Engineer: What is the target, and where does the binder sit on it?

Analyst: It is a RelE/ParE family toxin from a type II toxin-antitoxin system of Prevotellaceae, possibly just one domain of the protein. The site combines a helical stretch with nearby strands and loops, including the N-terminus. All the structures and shifts in binding here come from computation, not measurement.

Engineer: The target sequence is: MEIKTDALFKKEIKKCIEYALQEFGLKTARKWQTQYKEIKRLLEFMPKRYPIVAHFRNETMEFRGATIMKNFKIIYFYNEEKDIIWLVDLWDLRQDPRKLNIRARRIERKDYH

The starting binder, an antibody Fv, is: VH: QVQLQESGPGLVKPSETLSLTCTVSGFLDSLAKWHWVRQAPGKGLEWLGVITASGNTMYNTPFTSRLTISVDTSKNQFSLKLSSVTAADTAVYYCARRGYGAFDHWGQGTLVTVSS VL: EIVLTQSPDFQSVTPKEKVTITCRASQSISRSLHWYQQKPDQSPKLLIKHASTLQSGIPSRFSGSGSGTDFTLTINSLEAEDAATYYCQQIEGMPLTFGQGTKLEIK

The two are predicted to dock like this:
């Protein structure tokens, strides 16, 4: 199994870790990295562990979400036939739900994007 | 083509450690997962655990305290150690490659007997 | 843990007949189910993956169907070489589990 990351996800996770380091210190930045590493490890063995995100429930592509640091969600897609996980976005769950709906519509519906 | 071959002692004394090695004829593909499965005589298949080329493991619950799976990518091998064995651990032990979600390649199996 | 229950445990069959083997999961596993064949003194061999996809090199008389909790392996016209034990396996959850097996013998 391969875990691939979209450019959007790479940018967002890097921002969150850098912000955590600058504003809350090394402990918080390490917690982000540890939780991210553990989520990737679990996905490697159990790619369907996390539920389909409600914003995508009625779609052919089954985008799933893994909660990280309580208030964030890693959005990912599992291509079962190719055995590939795509990490596509990182959502801040504290923001206005309407903004998450807009963000969900902007995610490309490609089998590996 | 990928071929897998189990090797190790066929007889192990009770309370000792069962140790097996699986040799992969190609290379340990970093995208594949490497499994151990066993089958007691006349019984069904029992999954033991898995390792990736990077060394990440997951074990079946009854074995978490006794089982260690390790990998040596330089030798194209992965290994099984099962401590504190009893007669209940007598089985044919298979190594298997998991590609695209399924166990698509299996070793020929090796019988390990636990007996005084 | 996800339990897979196969039916029947054993079946004696006549060549050229249609054979159906079922596998029932204790909870939904979507289509994350594989079928294996094991002949006496041999390793298991992959037949069907993801409930219905025939593995390369497997005769077309084998087929699989189902999703959720109820799955079926079908041998459309049984041949003598199909005498074996058949196992279903789920990959939806950890630990990975197998069904108890279905043994087919030729009359």
């Amino acid at each position: 199994m391969e875990i691939k990351t979209d450019a959007l996800f790479k940018k967002e996770i890097k921002k969150c870790i850098e912000y955590a380091l600058q504003e809350f210190g090394l402990k918080t930045a390490r917690k982000w990295q540890t939780q991210y590493k553990e989520i990737k490890r679990l996905l490697e063995f159990m790619p369907k562990r996390y539920p389909i995100v409600a914003h995508f429930r009625n779609e052919t592509m089954e985008f799933r979400g893994a909660t990280i640091m309580k208030n964030f969600k890693i959005i990912y897609f599992y291509n079962e036939e190719k055995d590939i996980i795509w990490l596509v976005d990182l959502w801040d769950l504290r923001q206005d739900p309407r903004k998450l709906n807009i963000r969900a519509r902007r995610i490309e519906r490609k089998d590996y994007h | 083509q990928v071929q897998l071959q189990e090797s190790g002692p066929g007889l192990v004394k009770p309370s000792e450690t069962l140790s097996l090695t699986c040799t992969v004829s190609g290379f340990l593909d970093s995208l594949a997962k490497w499994h151990w499965v066993r089958q007691a005589p006349g019984k069904g298949l029992e999954w033991l655990g898995v390792i990736t080329a990077s060394g990440n493991t997951m074990y079946n619950t009854p074995f978490t305290s006794r089982l260690t799976i390790s990998v040596d990518t330089s030798k194209n091998q992965f290994s099984l150690k099962l401590s504190s064995v009893t007669a209940a651990d007598t089985a044919v032990y298979y190594c298997a490659r998991r590609g695209y979600g399924a166990f698509d390649h299996w070793g020929q199996g090796t019988l390990v007997t636990v007996s005084s | 843990e996800i339990v897979l229950t196969q039916s029947p445990d054993f079946q004696s069959v006549t060549p050229k007949e249609k054979v159906t083997i079922t596998c029932r999961a204790s909870q939904s596993i979507s289509r994350s189910l594989h079928w294996y064949q094991q002949k006496p003194d041999q390793s298991p061999k992959l037949l069907i993956k993801h409930a219905s996809t025939l593995q390369s090199g497997i005769p077309s008389r084998f087929s699989g169907s189902g999703s959720g909790t109820d799955f079926t392996l079908t041998i459309n016209s049984l041949e003598a070489e199909d005498a074996a034990t058949y196992y279903c396996q789920q990959i939806e959850g950890m630990p990975l589990t197998f069904g108890q097996g279905t043994k087919l013998e030729i009359k």

I call the heavy chain HC and the light chain LC, numbered sequentially along each, and residues without a chain label are the target's. What does the mutant HC T52I/T57S do?

Analyst: HC Thr52 rests against the target's Glu44 and Phe45, while HC Thr57 only grazes Arg41 and Phe45. Predicted affinity is about level, so the starting design stays. Both new residues keep the old contacts, which suggests that HC position 52 can do without its hydroxyl, although HC Lys33 loses its packing against Glu44 and Phe45.

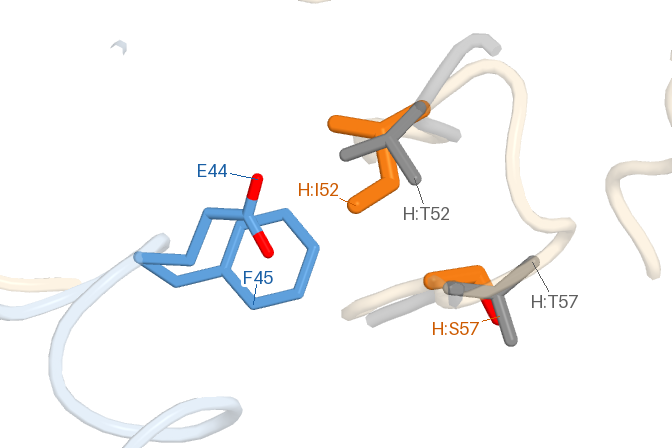
HC T52I/T57S, with old side chains in gray, new ones in orange, and the target's Glu44 and Phe45 in blue. In every panel, a dashed line is a polar contact in that particular model; a bond that most other predictions lack is treated as absent in the text.

Engineer: What about HC T52S with LC S32D?

Analyst: HC Thr52 touches Glu44 and Phe45, and LC Ser32 hydrogen-bonds to Lys48 and Glu80. Predicted affinity falls sharply. No reliable pose emerges, so the new contacts are unknown. An aspartate near Glu80 might be repelled, but its effect cannot be separated from the serine's.

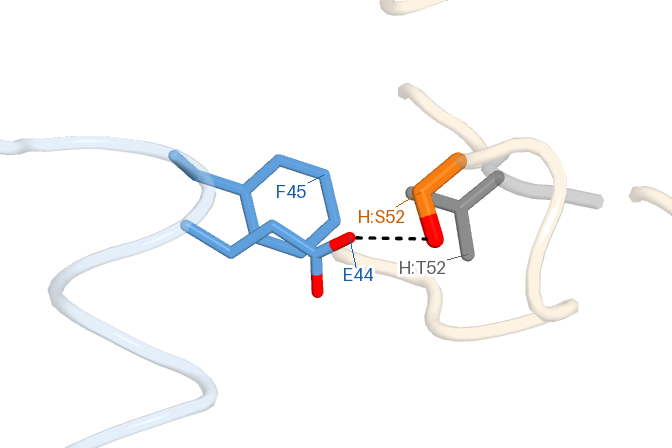
HC T52S beside the target's Glu44 and Phe45.

Engineer: And HC K33Y with LC M94F?

Analyst: HC Lys33 hydrogen-bonds to the Glu44 backbone and lies against Glu44 and Phe45, while LC Met94 contacts Phe45 and Met46. This mutant comes out far behind in the prediction, with its placement uncertain. Rigid rings may fit poorly where flexible side chains sit around Phe45.

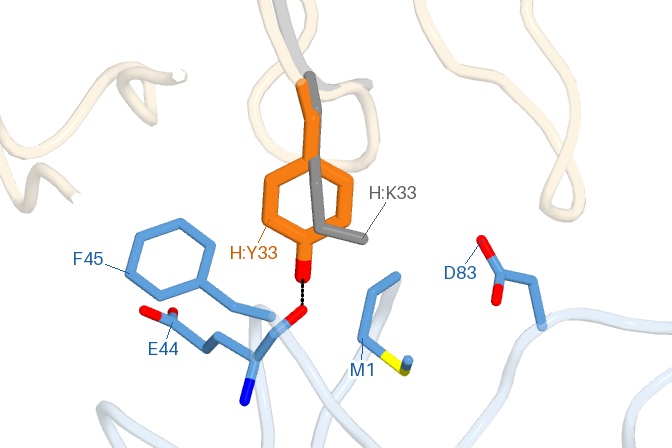
HC K33Y with the target's Met1, Glu44, Phe45 and Asp83.

Engineer: How does HC G101Q fare alongside LC S32D?

Analyst: HC Gly101 just brushes Asp83, and LC Ser32 has its bonds to Lys48 and Glu80. Predicted affinity falls, and there is no dependable structure to inspect. Both mutants containing LC Asp32 lose ground, which casts suspicion on that acid without isolating it.

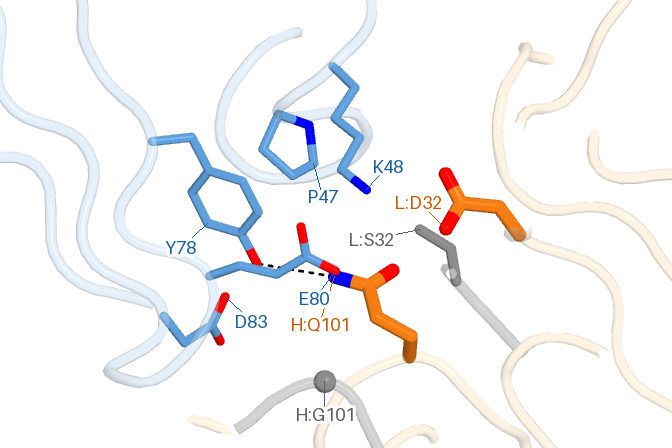
LC S32D and HC G101Q near the target's Lys48, Tyr78, Glu80 and Asp83.

Engineer: What happens with HC K33F/M58I?

Analyst: HC Lys33 holds the Glu44 backbone, and both it and HC Met58 lean on Phe45. The pair lands far behind the starting design in the prediction. The pose is unresolved, but a phenylalanine side chain cannot donate lysine's hydrogen bond, which may be part of the cost.

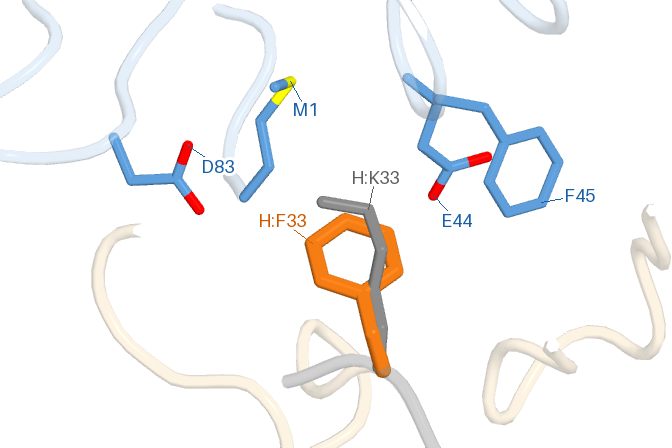
HC K33F laid onto the earlier design's pose, with the target's Met1, Glu44, Phe45 and Asp83.

Engineer: What does HC L31K/R98Q do?

Analyst: HC Leu31 makes a backbone-to-backbone hydrogen bond with Met1 and touches Glu2, whereas HC Arg98 has no consistent target contact. Predicted affinity rises greatly, making this the best design so far, and both changes carry forward. HC Lys31 keeps leucine's contacts and adds a salt bridge to Glu2, while HC Met58 gains contact with Met46. Pairing that acid with a positive charge is the likeliest reason, though HC Gln98 could contribute indirectly.

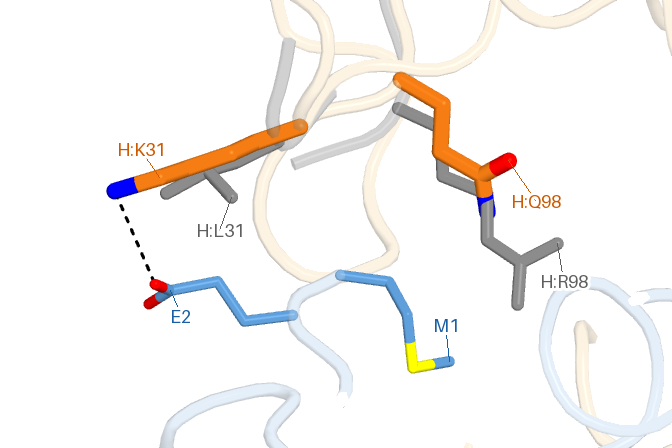
HC L31K/R98Q with the target's Met1 and Glu2.

Engineer: On that background, what about HC T52L with LC I91S?

Analyst: HC Thr52 now rests on Phe45, and LC Ile91 makes no lasting contact with the target. The mutant comes out behind in the prediction. HC Leu52 reaches both Glu44 and Phe45, and LC Ser91 stays off the target, so the contacts do not explain the loss. Removing the isoleucine might disturb the antibody's own packing.

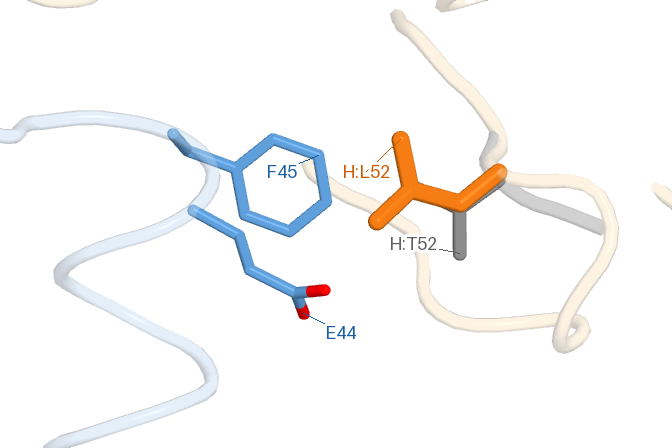
HC T52L next to the target's Glu44 and Phe45.

Engineer: And HC N56G/Y100P?

Analyst: HC Asn56 lies against Arg41 and Phe45, and HC Tyr100 against Lys82. Predicted affinity hardly moves, and neither change is kept. The glycine only skims Phe45, and the proline skims Glu81, Lys82 and Asp83. Perhaps the old contacts are worth little in this design, or proline's stiffening of the loop offsets their loss.

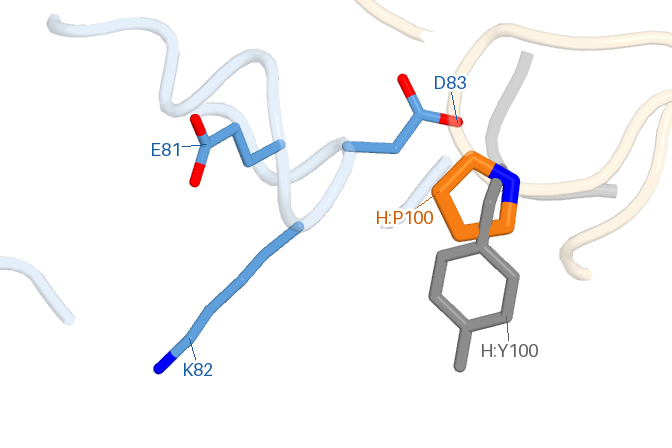
HC Y100P by the target's Glu81, Lys82 and Asp83.

Engineer: How about HC Y100G/G101P?

Analyst: HC Tyr100 contacts Lys82, and HC Gly101 lightly touches Asp83. Here predicted affinity falls. Both new residues make only glancing contact with Asp83. Losing the ring is an incomplete explanation, since the previous mutant loses it too, so altered loop shape or flexibility may matter.

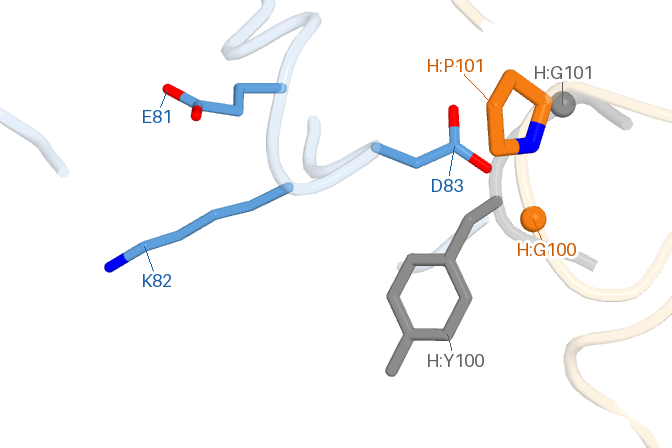
HC Y100G/G101P with the target's Glu81, Lys82 and Asp83.

Engineer: What comes of HC N56D with LC S32Q?

Analyst: HC Asn56 sits against Arg41 and Phe45, while LC Ser32 now only grazes Lys48 and Glu80. This one comes out behind the best design so far in the prediction. HC Asp56 keeps the packing but brings a negative charge close to Glu44, and LC Gln32 settles against Glu80. Repulsion between the acids plausibly outweighs any added contact.

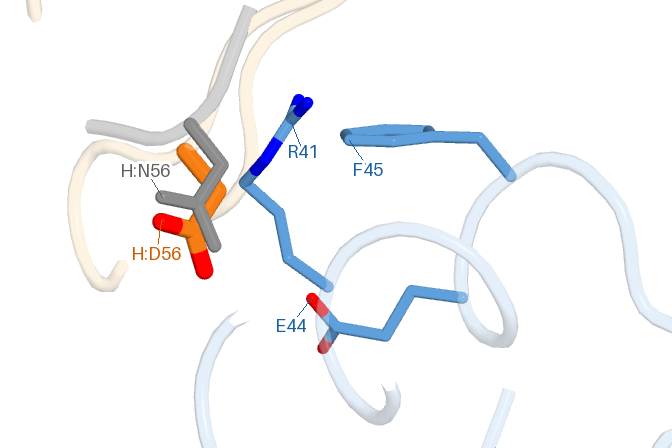
HC N56D among the target's Arg41, Glu44 and Phe45.

Engineer: And HC T52H with LC E92Y?

Analyst: HC Thr52 touches Phe45, and LC Glu92 forms a salt bridge with Lys48. Predicted affinity falls with this pair. The histidine still meets Phe45, and the tyrosine lies against Lys48 without pairing its charge. The missing salt bridge is the likely cost, though the histidine may share the blame.

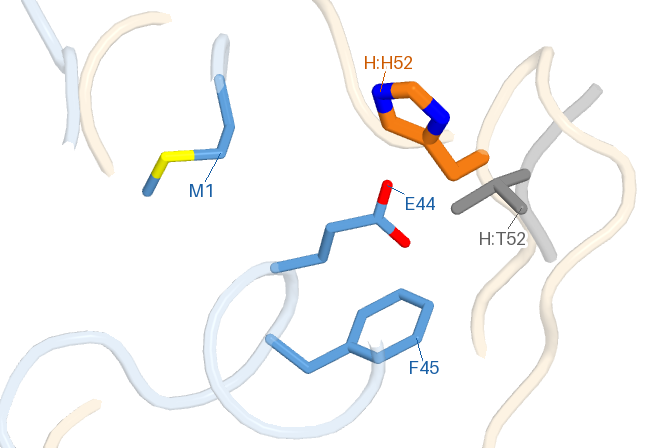
HC T52H with the target's Met1, Glu44 and Phe45.

Engineer: What does HC T52L/G101P give?

Analyst: HC Thr52 has its Phe45 contact, and HC Gly101 brushes Asp83. The mutant comes out ahead in the prediction and becomes the best design so far, so both changes stay. HC Leu52 covers Glu44 as well as Phe45. HC Pro101 has no stable target contact, but its neighbor HC Tyr100 gains hydrogen bonds to Tyr78 and the Glu80 backbone. Leucine may fill the space better while proline positions the tyrosine. Each change also appears in an earlier losing mutant, so its partner evidently matters.

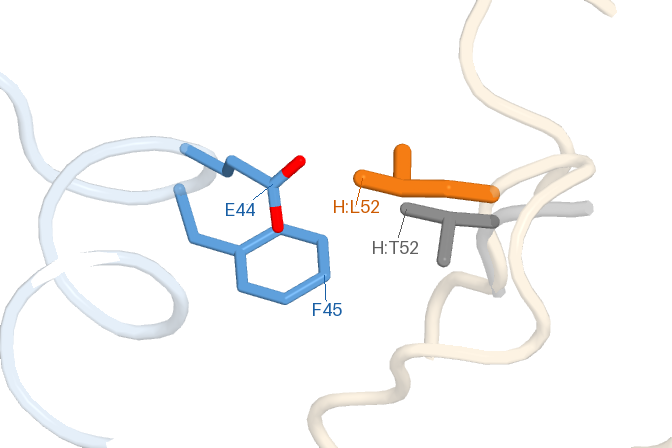
HC T52L alongside the target's Glu44 and Phe45.

Engineer: From there, what about HC M58F/Y100I?

Analyst: HC Met58 contacts Phe45 and Met46, and HC Tyr100 has those hydrogen bonds and rests on Asp83. Predicted affinity falls. The pose shifts, with HC Phe58 against Arg41, Leu42 and Phe45, and HC Ile100 off the target. HC Lys33 and HC His35 pick up Phe45 and HC Ser54 bonds to Glu44, but HC Lys31 loses Met1 and Glu2. Gains on the helix apparently fail to repay the losses elsewhere.

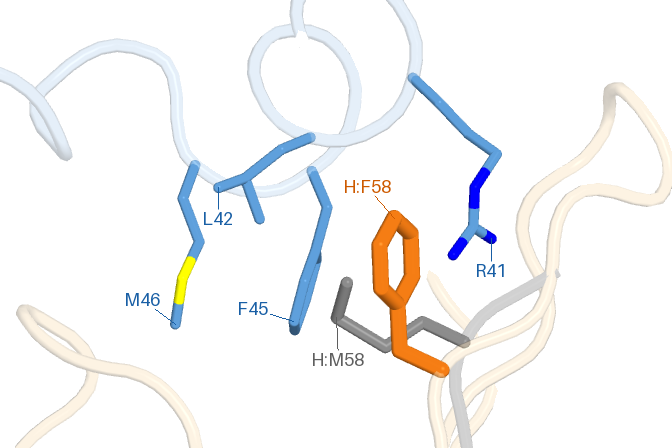
HC M58F with the target's Arg41, Leu42, Phe45 and Met46.

Engineer: How does HC K31T/Y100G do?

Analyst: HC Lys31 engages Met1 and Glu2, and HC Tyr100 engages Tyr78, Glu80 and Asp83. There is a steep fall in predicted affinity. Threonine retains only the backbone bond to Met1, and glycine holds nothing steadily. Losing the salt bridge and the tyrosine's bonds together probably accounts for the size of the drop.

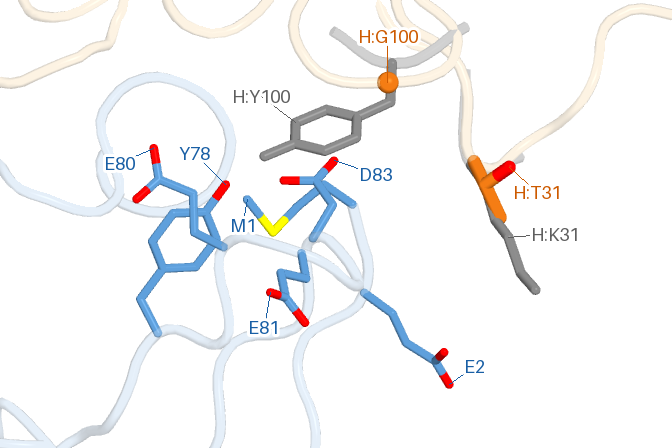
HC K31T/Y100G with the target's Met1, Glu2, Tyr78, Glu80 and Asp83.

Engineer: And HC N56Y/Q98E?

Analyst: HC Asn56 lies against Arg41 and Phe45 and here hydrogen-bonds to Glu44, while HC Gln98 has no regular target contact. In the prediction this mutant ends up far behind, without a trustworthy pose. Tyrosine might crowd the helix, or the added acid might be unwelcome near an acidic site, but both are guesses.

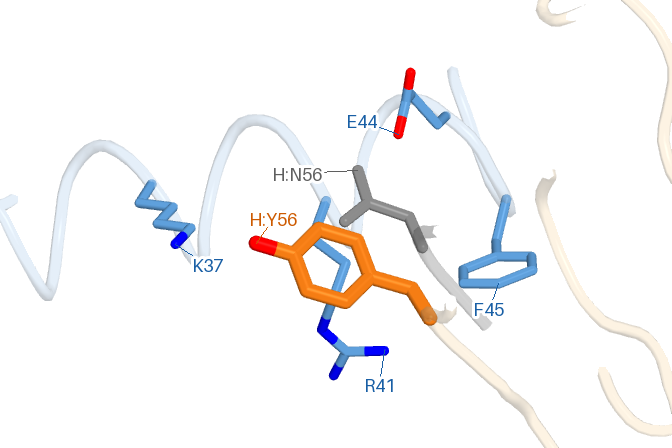
HC N56Y near the target's Lys37, Arg41, Glu44 and Phe45.

Engineer: What about HC T57R with LC S32N?

Analyst: HC Thr57 bonds to Arg41 through its own backbone, and LC Ser32 just reaches Glu80. Predicted affinity is essentially unchanged, so the best design so far stands. Arginine keeps the backbone bond, consistent with the side chain mattering little there. LC Asn32 gains a hydrogen bond to Glu80, and HC Asn56 gains one to the Arg41 backbone, but these may merely replace bonds to water.

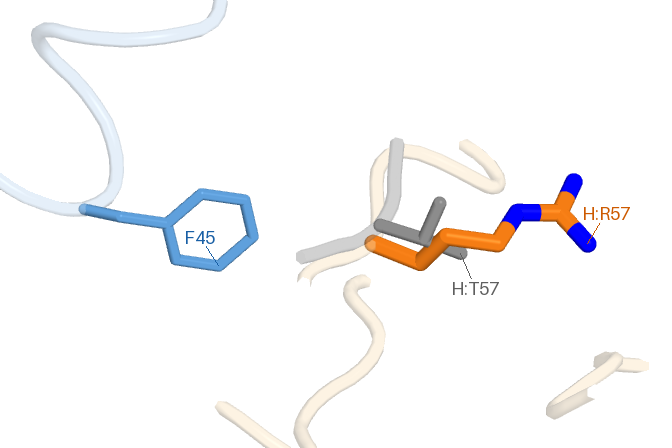
HC T57R with the target's Phe45.

Engineer: What happens with HC L52F/Y100N?

Analyst: HC Leu52 covers Glu44 and Phe45, while HC Tyr100 bonds to Tyr78 and Glu80 and touches Asp83. Predicted affinity falls a long way, and the binder cannot be placed with confidence. Phenylalanine may be too bulky, and asparagine too short to reach tyrosine's partners.

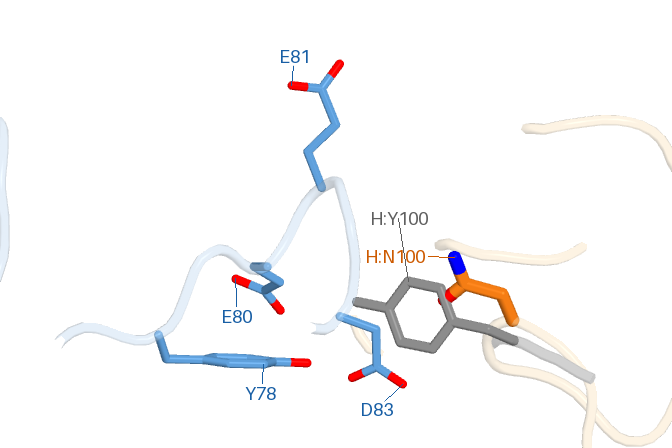
HC Y100N laid onto the earlier design's pose, with the target's Tyr78, Glu80, Glu81 and Asp83.

Engineer: And HC K31H/Y100R?

Analyst: HC Lys31 holds Met1 and Glu2, and HC Tyr100 meets Tyr78, Glu80 and Asp83. The mutant comes out far behind in the prediction. Histidine leaves the N-terminus and hydrogen-bonds to Asp83. Arginine keeps the Glu80 backbone bond and forms a salt bridge with Asp83, but loses Tyr78. HC Lys33 trades its Glu44 bond for contact with Phe45, HC Asn56 loses Arg41, and HC Met58 loses Met46. A new charge pair seems unable to cover such widespread losses.

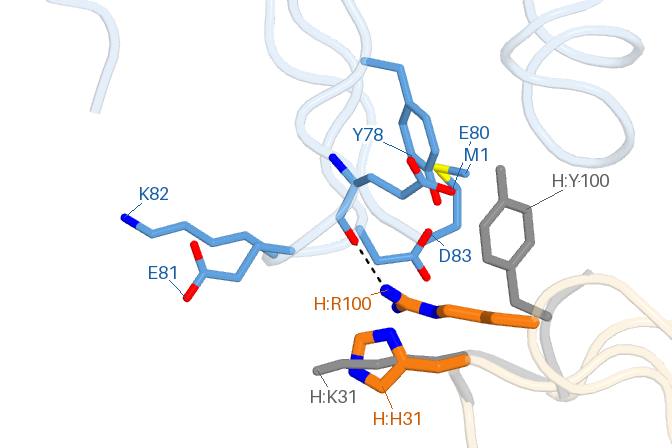
HC K31H/Y100R, with the old binder laid onto the new pose, near the target's Met1, Tyr78, Glu80 and Asp83.

Engineer: Which design is best overall?

Analyst: It is HC L31K/T52L/R98Q/G101P, with LC unchanged. Its predicted affinity is far above the starting design's, and its interface is modelled with confidence. The sequence is: VH: QVQLQESGPGLVKPSETLSLTCTVSGFLDSKAKWHWVRQAPGKGLEWLGVILASGNTMYNTPFTSRLTISVDTSKNQFSLKLSSVTAADTAVYYCARQGYPAFDHWGQGTLVTVSS VL: EIVLTQSPDFQSVTPKEKVTITCRASQSISRSLHWYQQKPDQSPKLLIKHASTLQSGIPSRFSGSGSGTDFTLTINSLEAEDAATYYCQQIEGMPLTFGQGTKLEIK

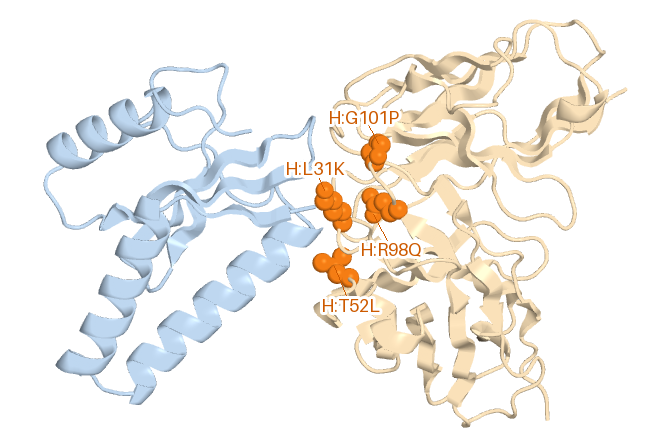
The whole final complex, with the target in pale blue, the binder in pale orange, and side chains that differ from the start as orange spheres.

Engineer: So what does this target want from a binder?

Analyst: The predictions favor nonaromatic, hydrophobic side chains around Phe45 and Met46, supplied by HC Val50, HC Leu52, HC Met58 and LC Met94. Around that patch they favor complementary charges, with HC Lys31 facing Glu2 and LC Glu92 facing Lys48. HC Lys33 and HC Asn56 provide hydrogen bonds to Glu44, and the HC Thr57 backbone holds Arg41. HC Tyr100 reaches Tyr78 and the Glu80 backbone, probably helped by HC Pro101.

Engineer: And what should a design avoid?

Analyst: The predictions disfavor mutants with aromatic rings at HC positions 33, 52, 56 or 58, acids at HC position 56 or LC position 32, or either salt bridge broken. They also disfavor replacing HC Tyr100 once it makes its hydrogen bonds. Every mutant carries two changes, so these preferences are inferences about individual positions. Extra contacts alone do not assure higher predicted affinity, especially when they displace existing ones.